# A Nanobody Against a Lipoprotein Strand Edge: A Case Study in Residue Swaps

The target was the ABC-type transport auxiliary lipoprotein component domain-containing protein from Belnapia, possibly a single domain of it. Proteins of this family assist ABC transporters in the bacterial envelope. The binder was a nanobody, a single antibody domain that recognizes its target mainly through three loops, CDR1, CDR2 and CDR3. Residues in both chains are numbered sequentially from the first one shown.

Target sequence: MIDRRMLLAGLVLAGCASAEPELYRMVAVPGAARSGAPGLIELRRVGVPAYLDRSQIIRAVADSRLVTLGARWGEPFSDMLTRVLAEDLMLRLPGTTVFTETGALRGEAGLILETEIQRFEAGPGPAVTLLAQLALRPPGGATRAARVLRFETPLAEPGLPALVQAMSATLGQLADAVAALAAGR

Starting nanobody: QVQLVESGGGLVQAGDSLRLSCAASGRTFSFYFMGWFRQALGKEREFVAVIIWINGFTYYTDSVKGRFTISRDNAKNTVYLQMNSLKPEDTAVYYCARGEVDEDTSVLSASGYAYWGQGTQVTVSS

The predicted pose of the binder on its target:
Amino acid sequence: MIDRRMLLAGLVLAGCASAEPELYRMVAVPGAARSGAPGLIELRRVGVPAYLDRSQIIRAVADSRLVTLGARWGEPFSDMLTRVLAEDLMLRLPGTTVFTETGALRGEAGLILETEIQRFEAGPGPAVTLLAQLALRPPGGATRAARVLRFETPLAEPGLPALVQAMSATLGQLADAVAALAAGR
Amino acid sequence: QVQLVESGGGLVQAGDSLRLSCAASGRTFSFYFMGWFRQALGKEREFVAVIIWINGFTYYTDSVKGRFTISRDNAKNTVYLQMNSLKPEDTAVYYCARGEVDEDTSVLSASGYAYWGQGTQVTVSS
Repeated sequence: MIDRRMLLAGLVLAGCASAEPELYRMVAVPGAARSGAPGLIELRRVGVPAYLDRSQIIRAVADSRLVTLGARWGEPFSDMLTRVLAEDLMLRLPGTTVFTETGALRGEAGLILETEIQRFEAGPGPAVTLLAQLALRPPGGATRAARVLRFETPLAEPGLPALVQAMSATLGQLADAVAALAAGR
Repeated sequence: QVQLVESGGGLVQAGDSLRLSCAASGRTFSFYFMGWFRQALGKEREFVAVIIWINGFTYYTDSVKGRFTISRDNAKNTVYLQMNSLKPEDTAVYYCARGEVDEDTSVLSASGYAYWGQGTQVTVSS
């Protein structure tokens, strides 16, 4: 005997199961404008370590322990970083177009920017840490500048919105360093 | 405290190869990089090569690119400089150096390095 209560209970259980995690993206943040950079910069895809090459947003809870936070990035992490970093750089370099190798636009860049992320997460303390390698070179030329950078940004409060805001701000600090090098030659 | 000990220098003919070694002690767990610098008589110390320890990325000065190779052995805490096709212009005292990330550190500049070896002489005769 199949009755309507079994069908309604099944529909309610299916309706109560959320399949849609919250999605976040980082956003560009303002920074000091600089002049003197080339009109065209190629930003190579930002390299990330395997533990960050995932859709789940993570944090550290101890030096060697990571946890997922039940939310996801709205796009692949490396692609998001590359896009947001390009936007951050163009805000800091008026008169400069920053293009990526996956974009539709191509041009003869005056500089090529290479970035490798080594660490980029909150925790274990109440801060986001970014540890990155950065190199600038002219096309076909030797590396003109290479940097190792470490930034920390305090979390304004617990929770994912503040964590994502701190990550956006921290990527902005990386963009400040890149813009200074690109403008200083 | 970190101590750096170079070895492998010597007198060779142009076109020869040498391999320099630098053994490090007192290793830290922080993000760091290891480099080679050289100083010819009467000249300033100049950057030669660097390896970023955690991911193995390398950078070279133009005059050695394609001839010199920096590499590492994690198990021995040792960095190497393989020098091929040596030229008289490569004659210098070669220094091993180690830098650690403070905030924003150039890996191509001597100022980015806190620890230095005593140096090993490389002489290339024509």

Every structure and every verdict on binding below came from computation; nothing was measured in a laboratory.

The site was built largely from target strands. One stretch, Arg144 to Phe151, offered backbone groups for strand-like pairing, along with the side chains of Ala145, Ala146, Arg147 and Val148. Beside it lay Gln118, Leu131, Gln133 and Ala135, a mixed patch of greasy and polar groups. In the starting model, CDR3 of the binder ran along the first stretch, with backbone pairing from Glu103, Thr105 and Val107, and Asp104 formed a salt bridge with target Arg147. Phe31 in CDR1 and Ile52, Asn55, Phe57 and Tyr59 in CDR2 covered the neighboring surface.

Each step below was compared with the best design so far.

Step 1. Our model estimated that Glu103Lys/Thr105Gly/Ser106Asp, all in CDR3, boosted binding, and the trio was carried forward. Glu103 had paired through its backbone with target Arg150, and Lys103 held no steady contact. Gly105 kept the backbone pairing with Val148. Ser106 had only packed against Arg147, whereas Asp106 also formed a salt bridge with it, as Asp104 gave up its own. A well-placed acid facing Arg147 may have helped, but the three swaps were not separated.

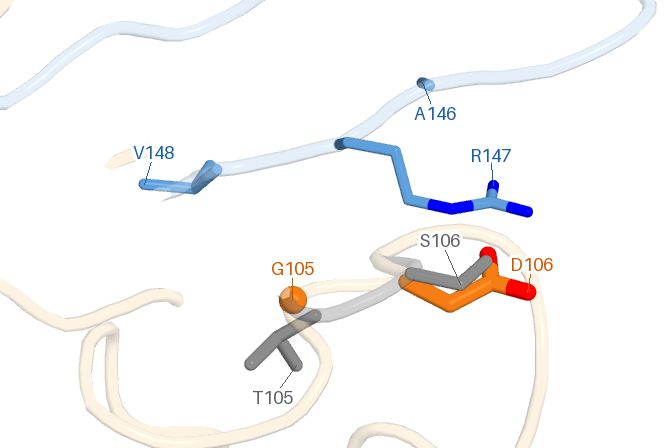
Close-up of Thr105Gly and Ser106Asp, with the old side chains in gray, the new ones in orange and target residues Ala146, Arg147 and Val148 in blue. Dashes in these pictures mark polar contacts in a single prediction; the discussion ignores those that don't recur across predictions.

Step 2. Tyr59Val, applied to this binder in CDR2, was predicted to yield a looser binder of the target, so the swap was dropped. Tyr59 had rested on Ala135, Thr143 and Ala146; Val59 kept only Thr143. Phe57 nearby also lost its contact with Glu116. The likely reason is size: valine is too small to cover the surface that the tyrosine ring had covered.

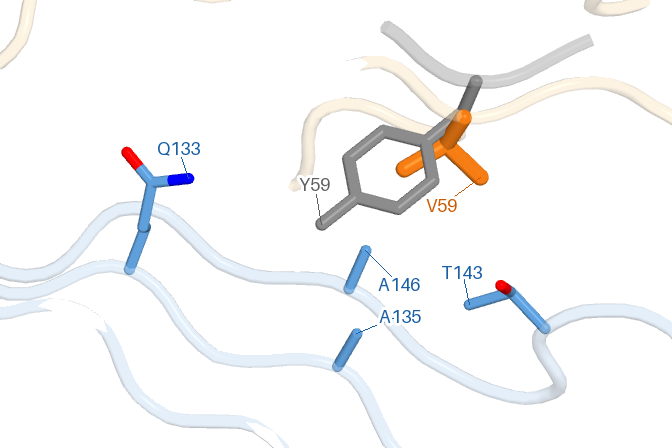
Close-up of Tyr59Val near target residues Gln133, Ala135, Thr143 and Ala146.

Step 3. With Phe31Arg made in CDR1, the binder was expected to bind the target less strongly, and the best design so far stood. Phe31 had lain against the greasy side chain of Leu131. Arg31 lost that contact and came close to target Arg119, which carries the same positive charge. Repulsion, together with the lost greasy contact, probably accounts for the result.

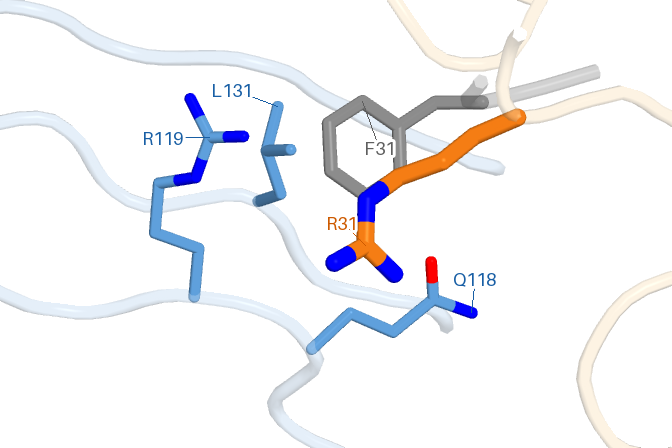
Close-up of Phe31Arg near target residues Gln118, Arg119 and Leu131.

Step 4. Computationally, the binder carrying Ile54Asn/Gly105Phe bound very unfavorably compared with the best design so far, and neither swap was kept. Ile54, in CDR2, had packed against Gln118, while Gly105, in CDR3, had paired through its backbone with Val148. After the swaps, the model could no longer place either residue with confidence. A bulky phenylalanine where glycine had sat close to the target strand may have been hard to fit, though the pair cannot be untangled.

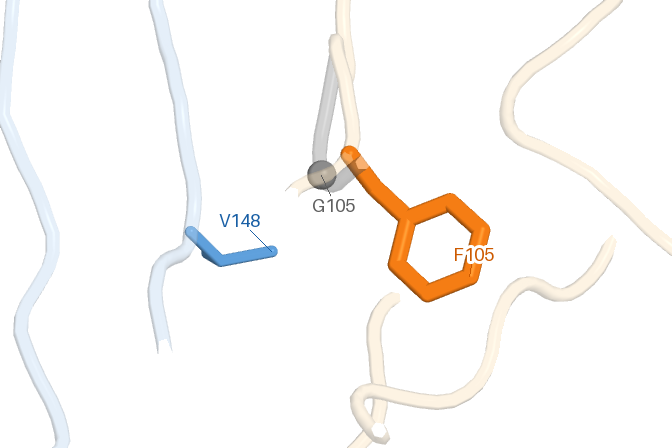
Close-up of Gly105Phe near target residue Val148.

Step 5. Our model estimated that Asp106Gln diminished binding, and Asp106 was retained. This CDR3 position faced Arg147. The aspartate had both packed on that arginine and formed a salt bridge with it; Gln106 still packed there but, being uncharged, could not form the bridge. Val107 picked up a contact with Arg147, which evidently did not make up the difference. Loss of the opposite charge is the simplest explanation.

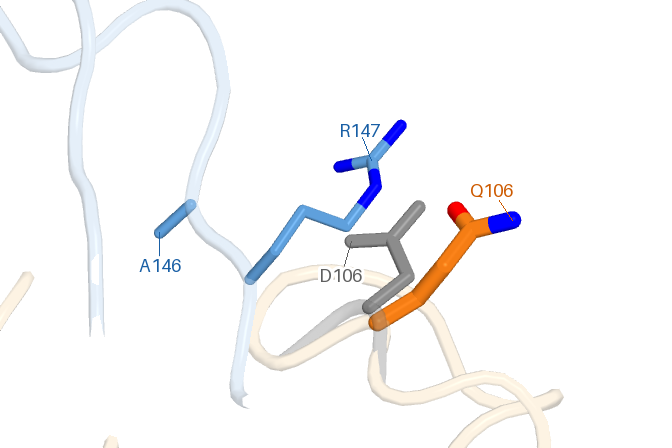
Close-up of Asp106Gln near target residues Ala146 and Arg147.

Step 6. Tyr32Asn, applied to this binder in CDR1, was predicted to yield a tighter binder of the target, and it became part of the best design so far. Neither Tyr32 nor Asn32 held a steady contact with the target. Elsewhere, Asp102 in CDR3 gained a salt bridge with Arg150, and Phe57 lost its contact with Glu116. The new bridge might have contributed, but the contacts do not show how a swap at position 32 would have produced it.

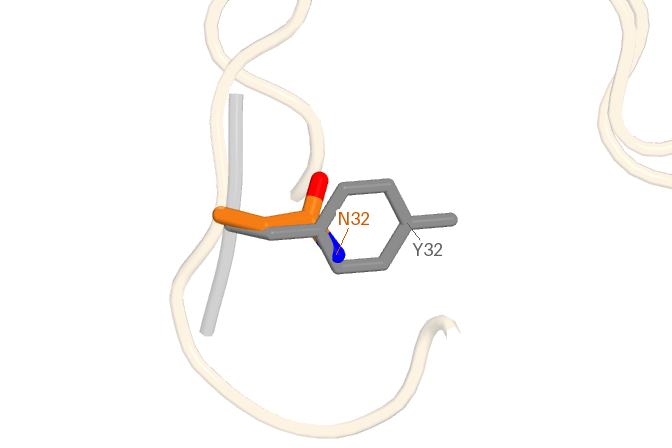
Close-up of Tyr32Asn, where no target residue lies close enough to be drawn.

Step 7. With Val101Ala made in CDR3, the binder was expected to bind the target more strongly, and the swap was carried forward. Val101 had touched Val148 and Arg150; Ala101 kept only Val148. Around it, Asp102 exchanged its salt bridge with Arg150 for backbone pairing with the same residue, the backbone of Asp104 gained a hydrogen bond to Arg147, and Ile52 reached Val148. The smaller side chain may have let the loop settle closer to the strand.

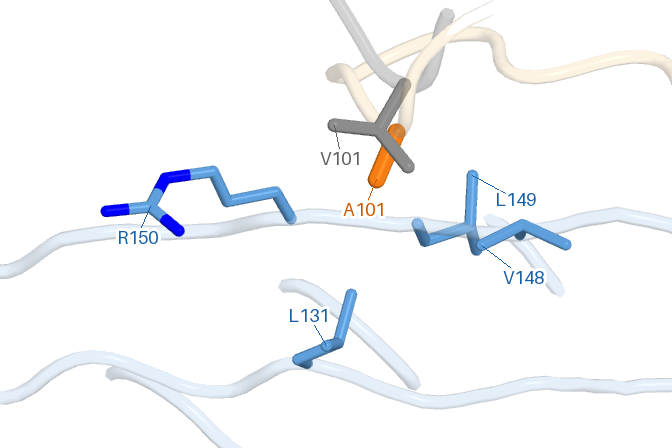
Close-up of Val101Ala near target residues Leu131, Val148, Leu149 and Arg150.

Step 8. Computationally, the binder carrying Ala110Val bound comparably to the best design so far, which was left as it was. Position 110 lies in CDR3, but neither the alanine nor the valine held a steady contact with the target. A slightly larger greasy side chain there had no target surface to cover, which fits the flat result.

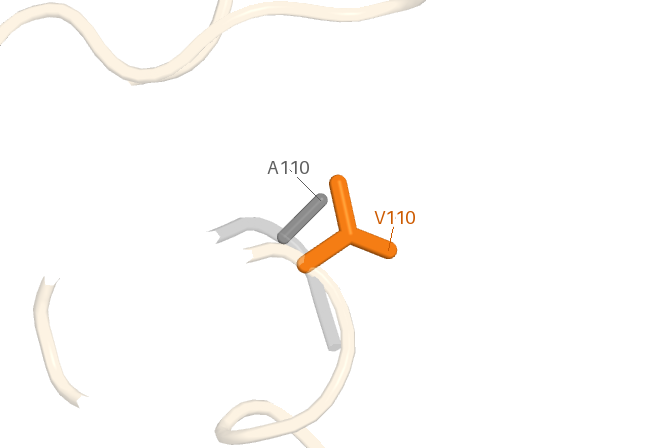
Close-up of Ala110Val, where no target residue lies close enough to be drawn.

Step 9. Our model estimated that Leu108Thr diminished binding, and Leu108 stayed. This CDR3 leucine had packed on Ala145 and Ala146, two small greasy residues. Thr108 held no steady contact with the target, and Phe31 in CDR1 lost its contact with Leu131 as well. Threonine is smaller and more polar, so it was probably a poorer match for the alanine pair.

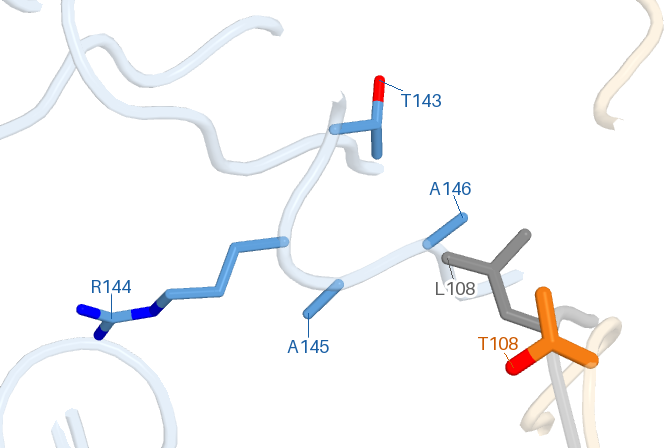
Close-up of Leu108Thr near target residues Thr143, Arg144, Ala145 and Ala146.

Step 10. Ile52Leu/Leu108Glu, applied to this binder, was predicted to yield a far looser binder of the target, and both swaps were dropped. In CDR2, Leu52 kept the contacts of Ile52 with Gln133 and Val148. In CDR3, Glu108 left the alanines and formed a salt bridge with Arg185. Tyr59 lost Ala146, Asp104 lost its backbone hydrogen bond to Arg147, and Asp106 no longer packed on that arginine. The new bridge apparently did not repay these losses, whichever swap caused them.

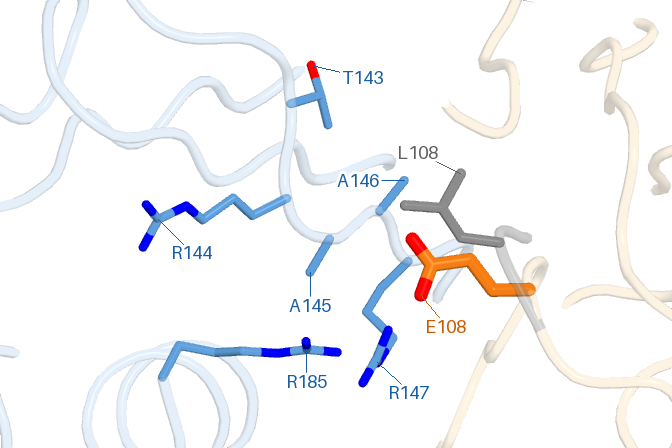
Close-up of Leu108Glu near target residues Thr143, Arg144, Ala145, Ala146, Arg147 and Arg185.

Step 11. With Ile52Val/Asp106Lys made, the binder was expected to bind the target less strongly, and the best design so far was unchanged. Val52, in CDR2, touched the same Gln133 and Val148 as before. Lys106, in CDR3, still packed on Arg147 but set a positive charge beside another one in place of the salt bridge, and Val107 lost its backbone pairing with Ala146. Charge repulsion at position 106 is a plausible cause, though the swaps were made together.

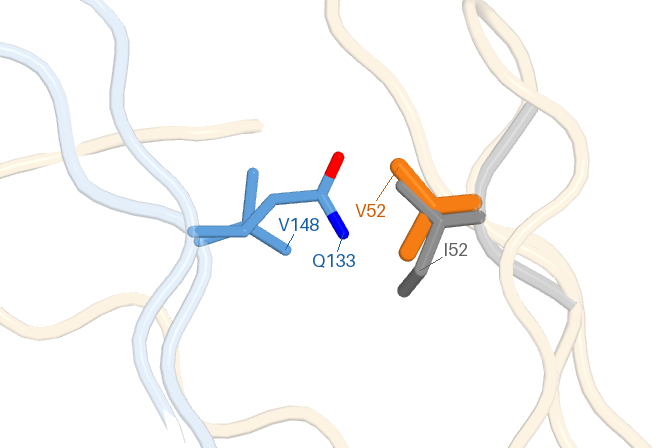
Close-up of Ile52Val near target residues Gln133 and Val148.

Step 12. Computationally, the binder carrying Tyr59Val/Lys103Tyr bound very unfavorably compared with the best design so far, and it was set aside. Val59 again kept Thr143 but lost Ala146. Lys103 had made only light contact with Leu149, Arg150 and Phe151, and Tyr103 made only light contact with Val148. Asp102 and Asp104 lost their backbone hydrogen bonds, and Ile52 lost Val148, while Phe57 gained Ala135 and Asp104 gained Leu149. The lost backbone bonds may explain much of the drop.

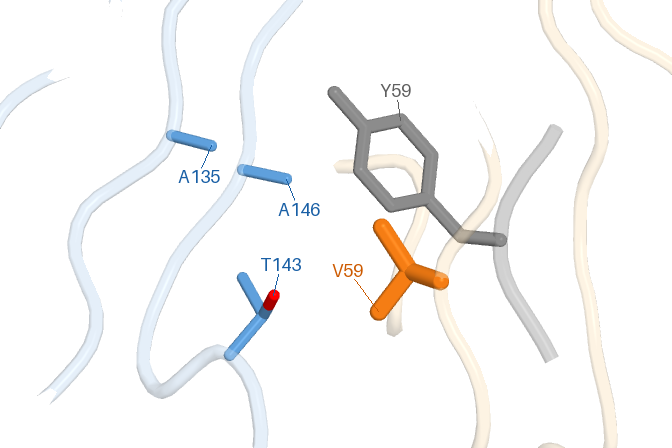
Close-up of Tyr59Val near target residues Ala135, Thr143 and Ala146.

Step 13. Our model estimated that Phe29Ser/Asp102Ser boosted binding, and both swaps were carried forward. Position 29, in CDR1, had no steady contact with the target before or after. In CDR3, Asp102 had paired through its backbone with Arg150, and Ser102 paired with both Val148 and Arg150. The extra pairing is a reasonable explanation, but the share due to Phe29Ser is unknown.

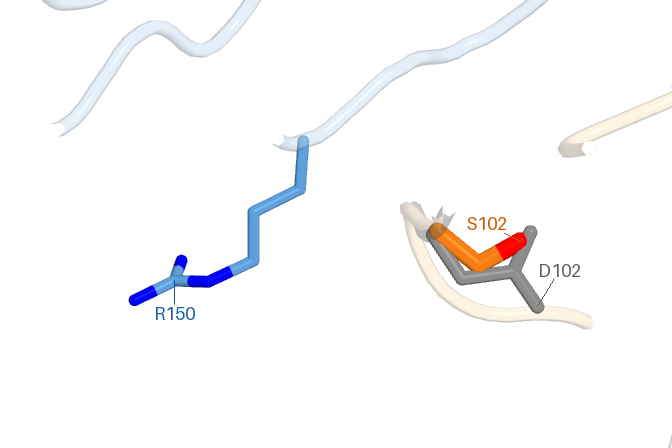
Close-up of Asp102Ser near target residue Arg150.

Step 14. Phe31Met/Tyr59Met/Ala101Leu, applied to this binder, was predicted to yield a far looser binder of the target, and none was kept. Phe31 had touched Gln118, Leu131, Gln133 and Val148; Met31 kept only Leu131. Met59 lost Ala135, while Leu101 added Arg150 to Val148. Ser102 lost both backbone pairings, and Lys103 lost Phe151. Exchanging two broad aromatic rings for flexible chains probably cost coverage, but the larger residue at 101 may also have disturbed the loop.

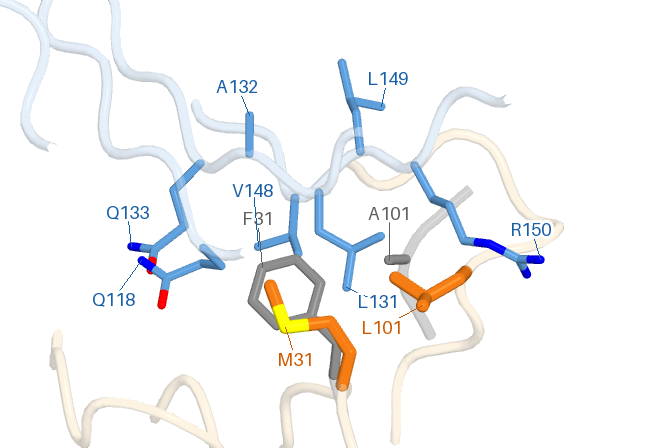
Close-up of Phe31Met and Ala101Leu near target residues Gln118, Leu131, Ala132, Gln133, Val148, Leu149 and Arg150.

Step 15. With Ser102Arg/Asp106Ser/Val107Leu made, all in CDR3, the binder was expected to bind the target much less strongly, and the best design so far stood. Arg102 kept its pairing with Arg150 but lost Val148. Ser106 replaced the salt bridge to Arg147 with a hydrogen bond. Leu107 kept the contacts of Val107 and added Arg147, yet Asp104 lost its backbone bond there. Losing an acid and adding a positive charge near target arginines probably hurt, in shares that cannot be assigned.

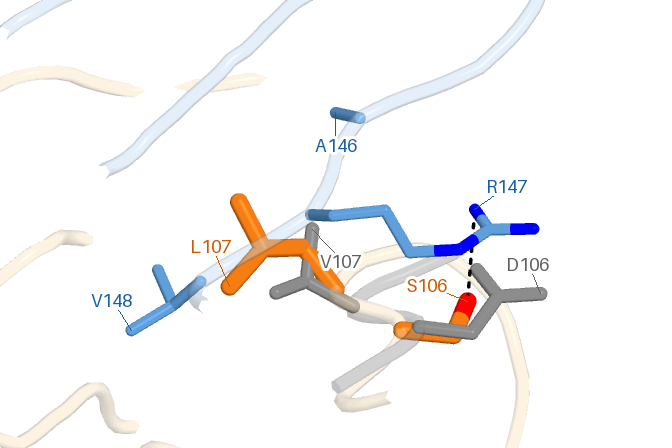
Close-up of Val107Leu and Asp106Ser near target residues Ala146, Arg147 and Val148.

Step 16. Computationally, the binder carrying Phe31Val/Asp104Thr/Asp106Tyr bound very unfavorably compared with the best design so far, and it was dropped. Phe31 had covered four target residues, Asp104 had made a backbone hydrogen bond to Arg147, and Asp106 had held that arginine by charge. None of the three replacements was placed with confidence. Removing the acid at 106 and the ring at 31 both plausibly contributed, but the model gave no reliable contacts to judge by.

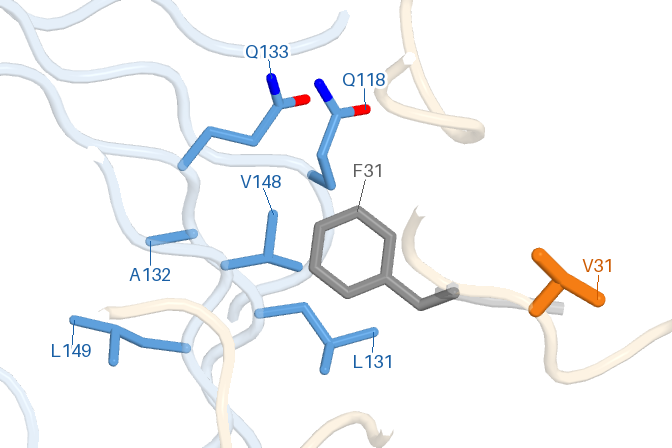
Close-up of Phe31Val, laid onto the earlier design's pose, near target residues Gln118, Leu131, Ala132, Gln133, Val148 and Leu149.

Step 17. Our model estimated that Phe31Tyr/Tyr59Phe/Ser102Arg greatly diminished binding, and the three swaps were rejected. Tyr31 kept Gln118 and Leu131 but lost Gln133 and Val148. Phe59 held all three contacts of Tyr59. Arg102 lost the pairing with Val148, and Asp104 lost its backbone bond to Arg147, though Phe57 gained Glu116. Added positive charge near Arg150 is one likely factor; the contacts do not settle how much each swap mattered.

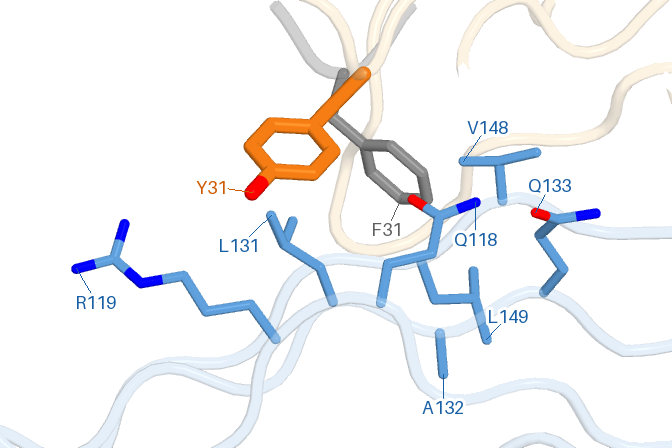
Close-up of Phe31Tyr near target residues Gln118, Arg119, Leu131, Ala132, Gln133, Val148 and Leu149.

The best design overall was the one reached in step 13. It was predicted to bind far better than the starting nanobody, from which it differed by Phe29Ser, Tyr32Asn, Val101Ala, Asp102Ser, Glu103Lys, Thr105Gly and Ser106Asp.

Final nanobody: QVQLVESGGGLVQAGDSLRLSCAASGRTSSFNFMGWFRQALGKEREFVAVIIWINGFTYYTDSVKGRFTISRDNAKNTVYLQMNSLKPEDTAVYYCARGEASKDGDVLSASGYAYWGQGTQVTVSS

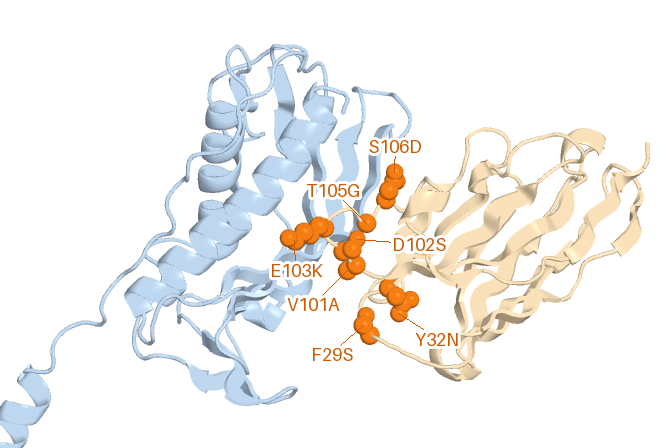
The whole final complex, with the target in pale blue, the binder in pale orange and the side chains that differ from the start as orange spheres.

What this target wants from a binder, as far as the predictions show, is a CDR3 that pairs closely with the strand from Ala146 to Arg150, flanked by greasy and aromatic side chains. At position 106 they favor aspartate, facing Arg147: glutamine alone weakened predicted binding, and lysine, serine and tyrosine each appeared in weaker combinations. At 108 they favor leucine over threonine for the alanine pair, and glutamate fared badly alongside another swap. Position 31 favors phenylalanine; arginine alone was worse, and methionine, valine and tyrosine all came in much weaker groups. Position 59 favors tyrosine over valine, while phenylalanine kept its contacts but was never tested alone.

Small residues suited the stretch nearest the strand. Alanine at 101 was favored over valine by itself, while serine at 102 and glycine at 105 arrived in improved combinations. The predictions advise against adding positive charge beside Arg119 or Arg147, and more tentatively near Arg150, against bulk at 105, and against trading greasy contacts for a distant salt bridge. Position 110 appears free to vary, at least between alanine and valine.